# A nanobody against coenzyme PQQ synthesis protein D

The surface this nanobody covers on coenzyme PQQ synthesis protein D, from Eubacteriales, spans several strands, a short helix and adjoining loops. It is largely hydrophobic, with charged residues interspersed. All structures and binding outcomes here come from computation, not experiment.

Target sequence: MKIKEGFILRKIAGEDIVVPIGNNIADFNGVIRLNESAGFLWKTLQEEISKEDLISSLIKEYEIDETLATKDVEGFLSILEEHKAIEGI

Starting nanobody: QVQLVESGGGLVQTGGSLRLSCAASGRTSSIFSMGWFRQAPGKEREFVSSIEWSDGETFYANSVKGRFTISRDNAKNTVYLQMNSLKAEDTAVYYCAAFRIYVNEDGLLVAKNYWGQGTQVTVSS

A model of the two together, with the target as the first chain:
């Protein structure tokens, strides 16, 4: 799994949001807001990674249990898939 | 809520140059970026170039890098596309696009695309 080419972060109205560039502009729908943990996942997904390794990375970074980390990762991946921002899912 | 008017299209010989303009009007204060897409007959609309409104950062499709230059005039809410070294493959309808990000009446941050009607560019040998 990896973030598709042509998405960048910008601060808009005091929020960190994902913004499309290039061909992704035409298909982009809605807004992806990033809190601190979502920002960590976004940075980690700039390189190819498995869902299992992504969950493990979140557990290590925030010292949370596997059930909560799994829920957070799956929720974030669902948002990315809805906006067509992720590949290999 | 944003109107886009393209101009500058036409017929040009291979190796020639053309300059497209796109003027934005309406709710222009929340424009995040403007740019150009093109559509050749029987093909999907494809990205050409864009410019971010706040800092002037530019993006280009690989097929046009080094030949096309996007620029802006903030005072006129206008974007330009300078097209040099034109090829037959550049023949298409060129569409201006604006990507607007704003806070709606419900206090939610939203994003919306706006499109012009297009201007024809024809490159003949």
């Amino acid at each position: 799994m990896k973030i598709k080419e042509g998405f960048i972060l910008r601060k808009i109205a005091g929020e960190d949001i994902v913004v499309p560039i290039g061909n992704n502009i035409a298909d982009f729908n809605g807004v992806i807001r990033l809190n601190e943990s979502a920002g960590f996942l976004w940075k980690t997904l700039q390189e190819e990674i498995s869902k299992e390794d992504l969950i493990s990375s979140l557990i290590k970074e925030y010292e949370i249990d596997e059930t909560l980390a799994t829920k957070d990762v799956e929720g974030f991946l669902s948002i990315l898939e809805e906006h067509k921002a992720i590949e290999g899912i | 809520q944003v109107q886009l008017v393209e101009s500058g299209g036409g017929l040009v010989q291979t190796g020639g140059s053309l300059r497209l303009s796109c003027a934005a009007s309406g709710r222009t204060s929340s424009i995040f970026s403007m740019g150009w897409f093109r559509q050749a007959p029987g093909k999907e609309r494809e990205f050409v170039s864009s410019i971010e409104w706040s800092d002037g950062e530019t993006f280009y499709a690989n097929s046009v890098k080094g030949r096309f230059t996007i620029s802006r005039d903030n005072a006129k809410n206008t974007v330009y596309l300078q097209m040099n070294s034109l090829k037959a493959e550049d023949t298409a309808v060129y569409y201006c696009a604006a990507f607007r990000i704003y806070v709606n009446e419900d206090g939610l941050l939203v994003a919306k695309n706006y499109w012009g009607q297009g201007t024809q560019v024809t490159v003949s040998s």

Numbering runs sequentially along each chain, not by an antibody scheme. Initially, the binder's F32 (CDR1) and I101 (CDR3) share the target's I12 and V19, while its E52 and E57 (CDR2) form salt bridges with target R10. Binder framework residues F37, F47 and W115 lie along the target's helix.

Mutations are always in the binder, and each mutant is built on, and compared with, the best design so far.

## CDR3 and the target's strands

Q: What happens with I101V and A111L, both in CDR3?

A: The mutant scores far below the starting design. I101 rested on the target's I12 and V19, and A111 grazed G30 and V31, but now no reliable pose emerges. Valine may underfill its site, or leucine may crowd its own; the pair cannot separate these possibilities.

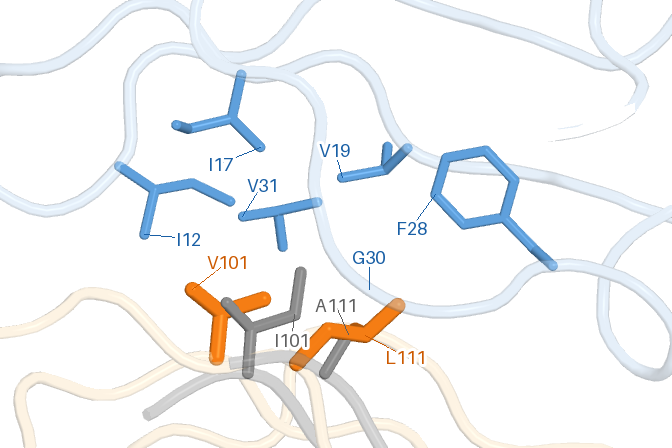
A111L and I101V near target I12, V19, G30 and V31, with old side chains gray, new ones orange and target residues blue. Only one of the repeated predictions is pictured each time, with dashes for its possible hydrogen bonds; the discussion ignores those that don't recur across predictions.

Q: How does I101R fare alone?

A: The modelled interface deteriorates sharply, leaving no trustworthy pose. Arginine brings a charge to where isoleucine met the target's I12 and V19, and burying it against those nonpolar side chains is probably costly.

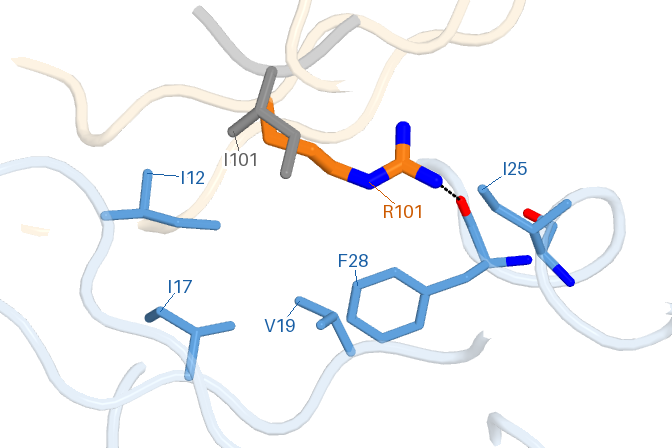
I101R beside target I12, I17 and V19.

Q: What about F32H in CDR1 with L109P in CDR3?

A: This pair scores below the starting design. Histidine keeps the target's R10 and V19 but loses I12. Proline touches target E15 and I17 but, lacking an amide hydrogen, may be ill suited to leucine's backbone hydrogen bond with R33, which disappears. Binder E57 also loses its salt bridge, although binder R45 gains one with target D27.

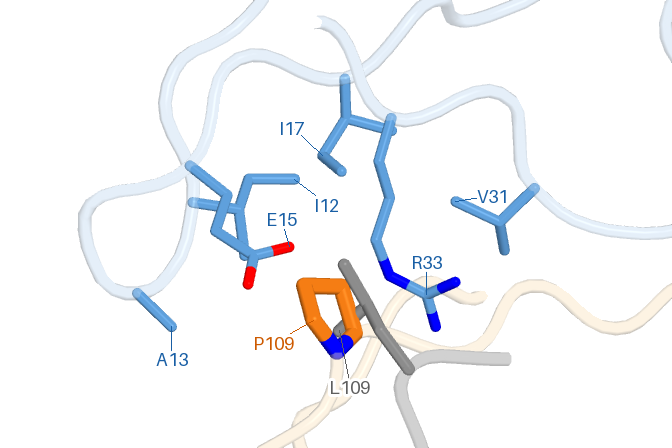
L109P near target E15, I17 and R33.

Q: What follows from D55N in CDR2 and F99L in CDR3?

A: The modelled interface improves, and both mutations are carried forward. Position 55 only brushes the target's R10, before and after. F99 lay against target V19, P20 and I25, whereas the smaller leucine keeps just P20. The contacts do not explain the gain.

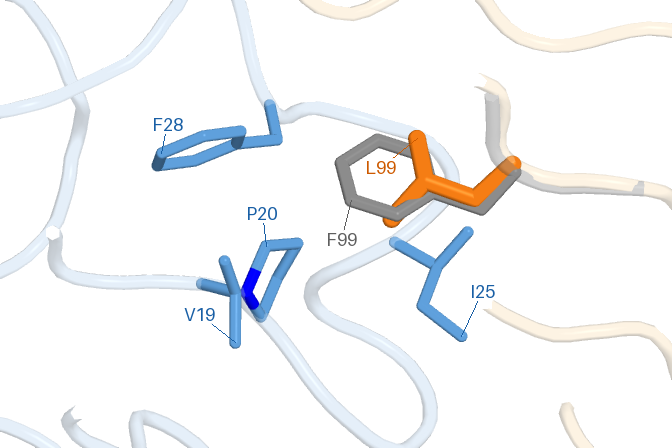
F99L near target V19, P20 and I25.

Q: What do the CDR3 mutations L109Y and A111S do?

A: They score level with the best design so far and are dropped. Where leucine touched the target's I17, tyrosine also reaches I12, A13, E15, V31 and R33, and hydrogen-bonds to the I12 backbone. Serine turns a faint contact into a hydrogen bond with the backbone of target G30. More contacts need not mean stronger predicted binding.

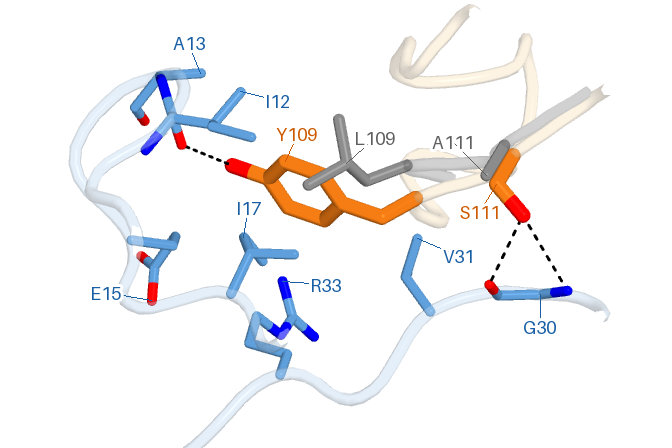
L109Y and A111S among target I12, E15, I17, G30, V31 and R33.

Q: And I101F?

A: The modelled interface holds steady, so isoleucine stays. Phenylalanine retains the target's I12 and V19 and adds I17 and V31. Set beside the arginine result, this suggests that the site accepts extra bulk if it is nonpolar.

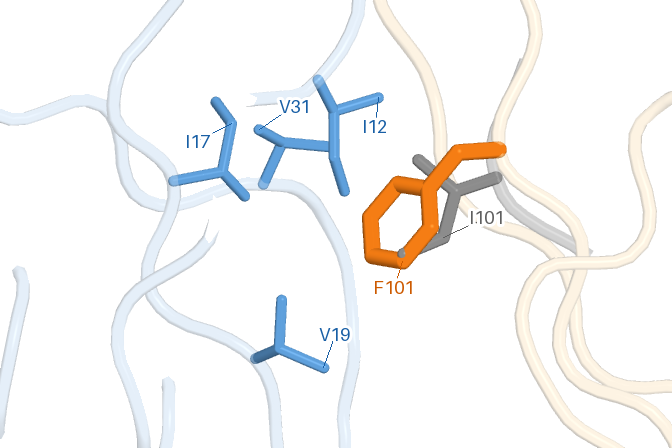
I101F against target I12, I17, V19 and V31.

## The helix side and the surroundings of target R10

Q: What is the effect of F59R in CDR2 with N113L in CDR3?

A: The mutant scores above the best design so far and replaces it. Leucine trades asparagine's hydrogen bond to the backbone of target I25 for packing on I25 and F28, and binder L99 shifts from P20 to F28. Arginine keeps target I21 but sits near the like-charged R10. The hydrophobic cluster around F28 is a plausible cause, though neither mutation is isolated.

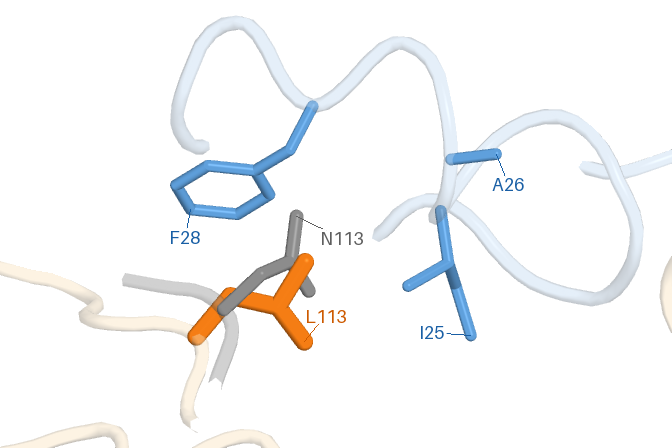
N113L beside target I25, A26 and F28.

Q: How do E52Q in CDR2, and I101P and L109K in CDR3, fare together?

A: The modelled interface deteriorates greatly. With no dependable pose, only the old contacts offer clues. Glutamine removes the charge that paired with the target's R10, proline constrains the backbone over I12, I17 and V19, and lysine adds charge beside I12, E15 and I17. Any of these could contribute.

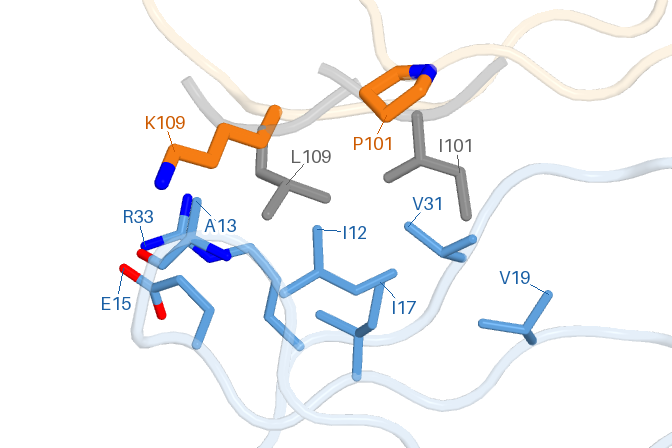
L109K and I101P, laid onto the earlier design's pose, near target I12, E15, I17 and V19.

Q: What comes of F32Y with the CDR3 mutation L108F?

A: The mutant scores below the best design so far. Tyrosine gains a hydrogen bond to the target's R10 but loses I8, and position 108 gives up its faint touch on R33. Binder I101, L109 and L113 lose V19, I12 and F28 respectively, which may outweigh the new bond.

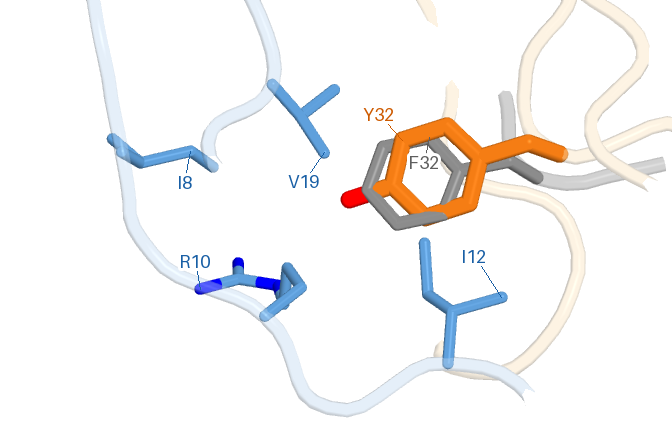
F32Y near target I8, R10, I12 and V19.

Q: What about E52K with L113S?

A: The modelled interface deteriorates severely, and no pose is credible. Lysine reverses the charge facing the target's R10, while serine removes most of the side chain that covered I25 and F28. Both are chemically plausible causes.

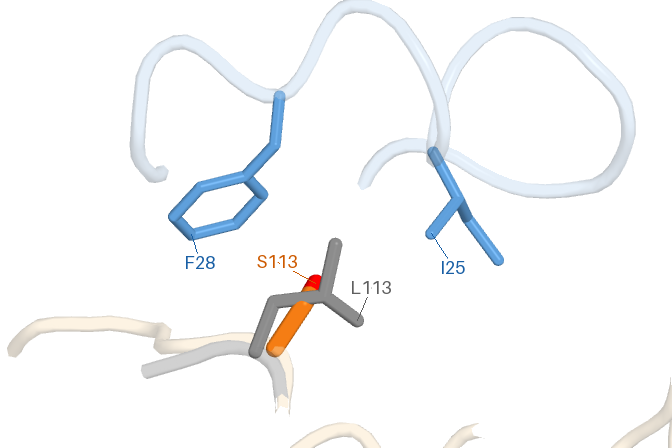
L113S, laid onto the earlier design's pose, near target I25 and F28.

Q: Where do R59Q and L113Y leave the design?

A: It scores far below the best design so far. Glutamine keeps the target's I21 and removes the like-charge pairing with R10. Tyrosine keeps I25, but both it and binder L99 are now off F28. Losing that cluster may matter more than relieving the repulsion.

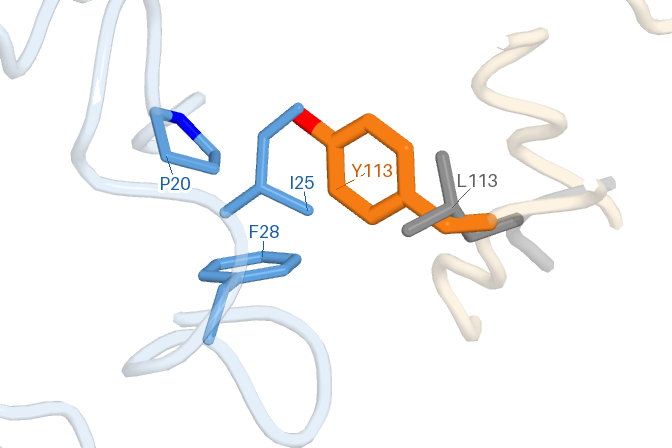
L113Y near target P20, I25 and F28.

## CDR3 along target F28, V31 and R33

Q: What does A111G do alone?

A: The modelled interface improves, and glycine is kept. Alanine pressed on the target's F28 and V31, which glycine hardly reaches. However, binder I101 gains V31, and L109 recovers its backbone hydrogen bond to R33. Removing the methyl group may let the loop settle differently.

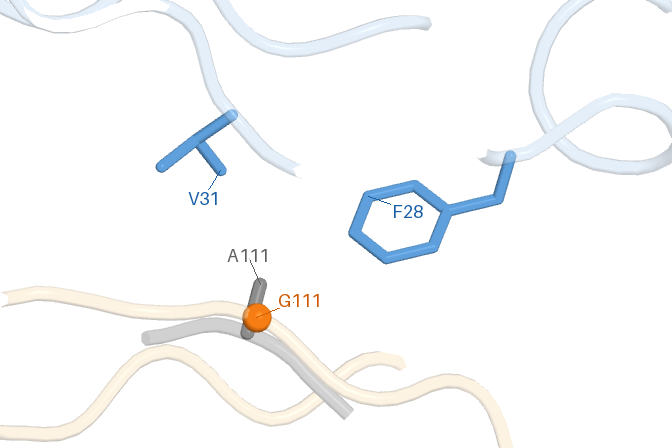
A111G beside target F28 and V31.

Q: What happens with W53I in CDR2, plus V103T and K112R in CDR3?

A: The mutant scores about even with the best design so far and is set aside. Position 53 has no lasting target contact either way, 103 loses a glancing touch on A13, and 112 still just skims F28. Such peripheral positions probably contribute little.

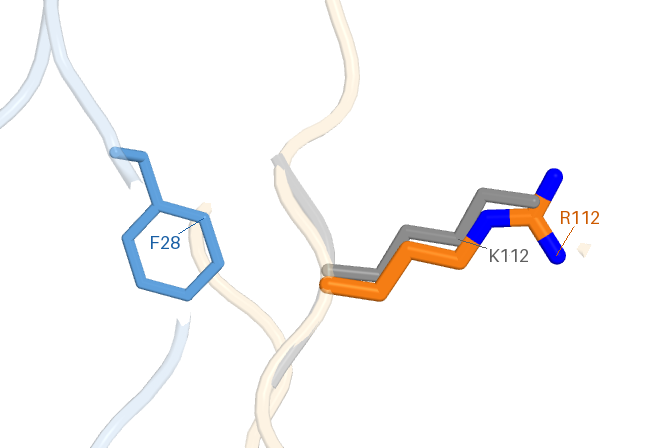
K112R near target F28.

Q: How about L109V, G111A and K112R?

A: The modelled interface is essentially unchanged, and none is adopted. Valine keeps only the target's I17, losing I12, E15 and the R33 hydrogen bond. Alanine again meets F28 and V31, binder I101 loses I17 and V31, and position 112 stays marginal. Glycine's advantage may therefore depend on its neighbours.

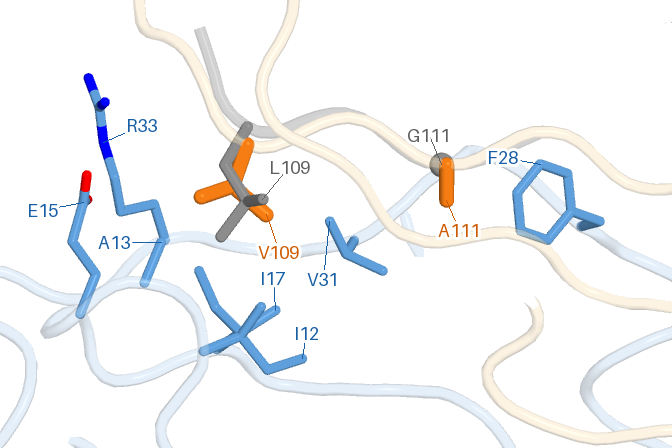
L109V and G111A near target I12, I17, F28, V31 and R33.

Q: And L108R, L109V and K112T?

A: This mutant scores above the best design so far, and all three mutations are retained. Valine loses the target's I12 but here keeps E15, I17 and the R33 backbone bond. Position 108, previously without stable contact, now puts a positive charge near R33, while threonine, like lysine, only grazes F28. Binder F37 gains target A26, but the contacts give no clear reason for the improvement.

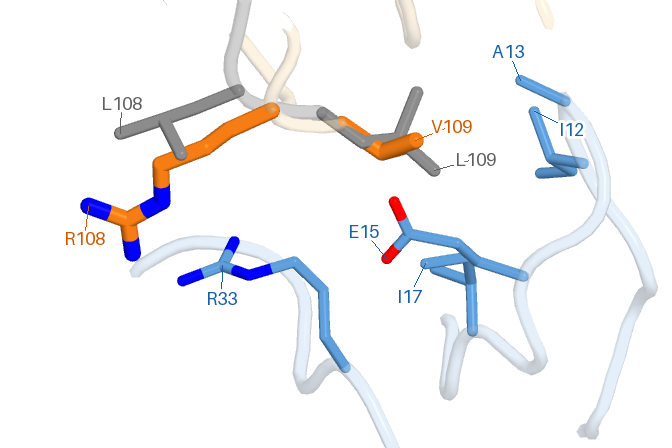
L109V and L108R near target E15, I17 and R33.

## CDR1 and the face around target V19

Q: What results from F32W with L99Y and G107E in CDR3?

A: The modelled interface deteriorates steeply. Tryptophan trades the target's I12 for I8. Tyrosine leaves F28 for V19, P20 and a hydrogen bond to the G30 backbone, and binder L113 also loses F28. Position 107 loses its slight contact with target E15, whose charge might repel glutamate. The bulkier rings may disturb the hydrophobic fit.

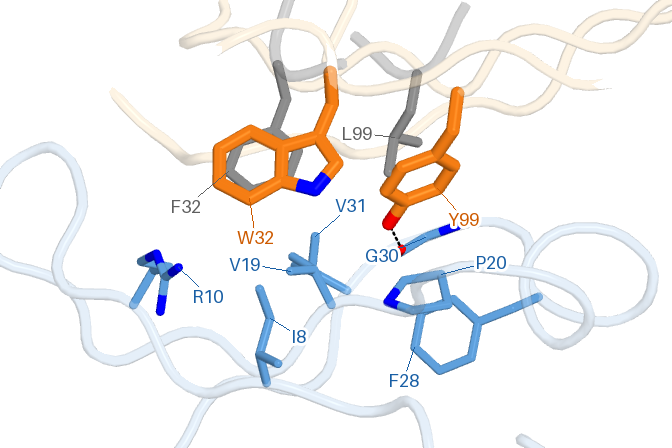
F32W and L99Y near target I8, R10, V19, P20, F28 and G30.

Q: What do F32I and L113K do?

A: Together they score below the best design so far. Isoleucine keeps the target's V19 but loses R10 and I12. Lysine holds F28 and hydrogen-bonds to the backbones of A26 and F28, but leaves I25. Binder R59 gains a salt bridge with target E5, while E52 loses its own with R10. The new polar contacts apparently do not compensate.

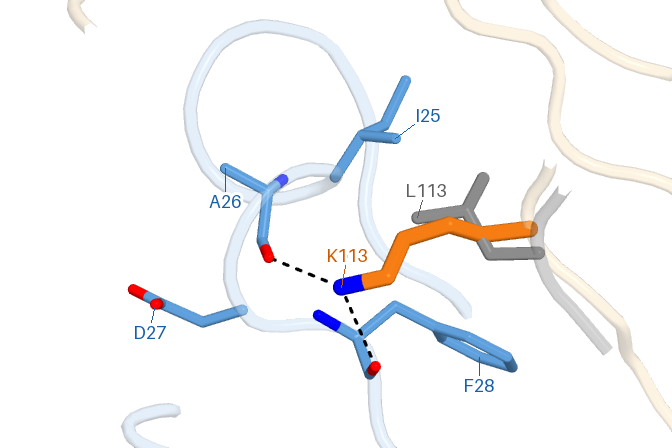
L113K near target I25, A26 and F28.

Q: How does the combination of F32Y, R59F and G111A fare?

A: It scores far below the best design so far. Tyrosine keeps the target's R10, I12 and V19, phenylalanine keeps I21, and alanine settles on F28. Binder I101 loses V31, and F37 loses A26. These modest shifts do not account for so large a drop.

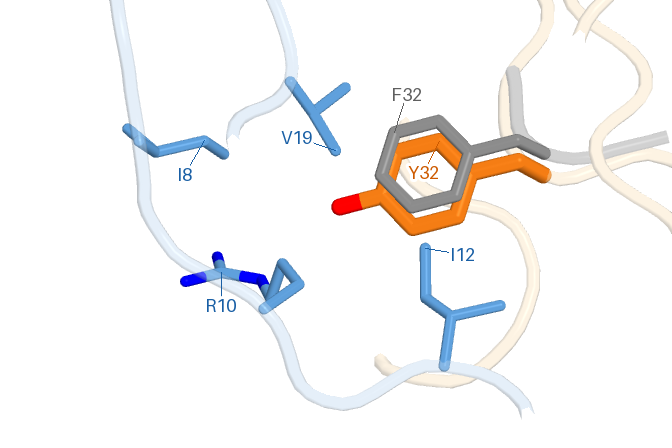
F32Y near target R10, I12 and V19.

## What this target wants

The overall best design carries D55N, F59R, F99L, L108R, L109V, A111G, K112T and N113L. It scores far above the start, and its interface is predicted with confidence.

Final sequence: QVQLVESGGGLVQTGGSLRLSCAASGRTSSIFSMGWFRQAPGKEREFVSSIEWSNGETRYANSVKGRFTISRDNAKNTVYLQMNSLKAEDTAVYYCAALRIYVNEDGRVVGTLYWGQGTQVTVSS

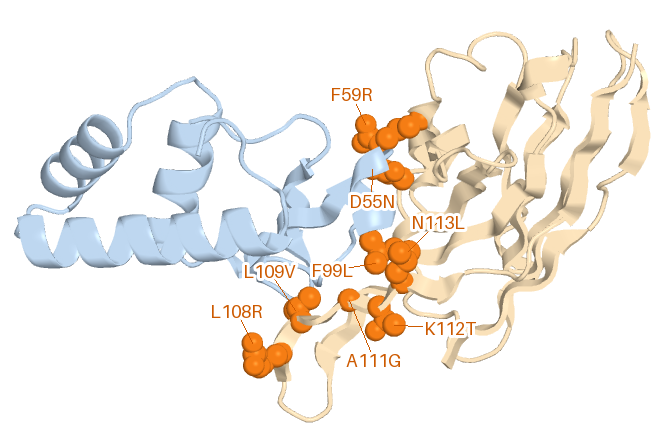
The final complex, with the target pale blue, the binder pale orange and side chains differing from the start as orange spheres.

On the target's strands, the predictions favor isoleucine or phenylalanine at binder position 101, over I12 and V19, and disfavor arginine there. They favor phenylalanine at 32: every mutant that replaced it scored lower, although all carried other mutations.

Around the target's I25 and F28, they favor leucines at binder 99 and 113, with framework F37 and F47 along the helix. Glycine is preferred at 111, and position 109 tolerates several hydrophobic side chains, with the best design retaining its backbone bond to target R33. Acidic binder residues at 52 and 57 complement target R10. The arginines at 59 and 108 belong to improved combinations, but their own value is unresolved.

The predictions argue against combinations that remove the negative charge at binder 52, put polar residues at 113 or uncover target F28, and against assuming that extra hydrogen bonds will repay lost hydrophobic packing.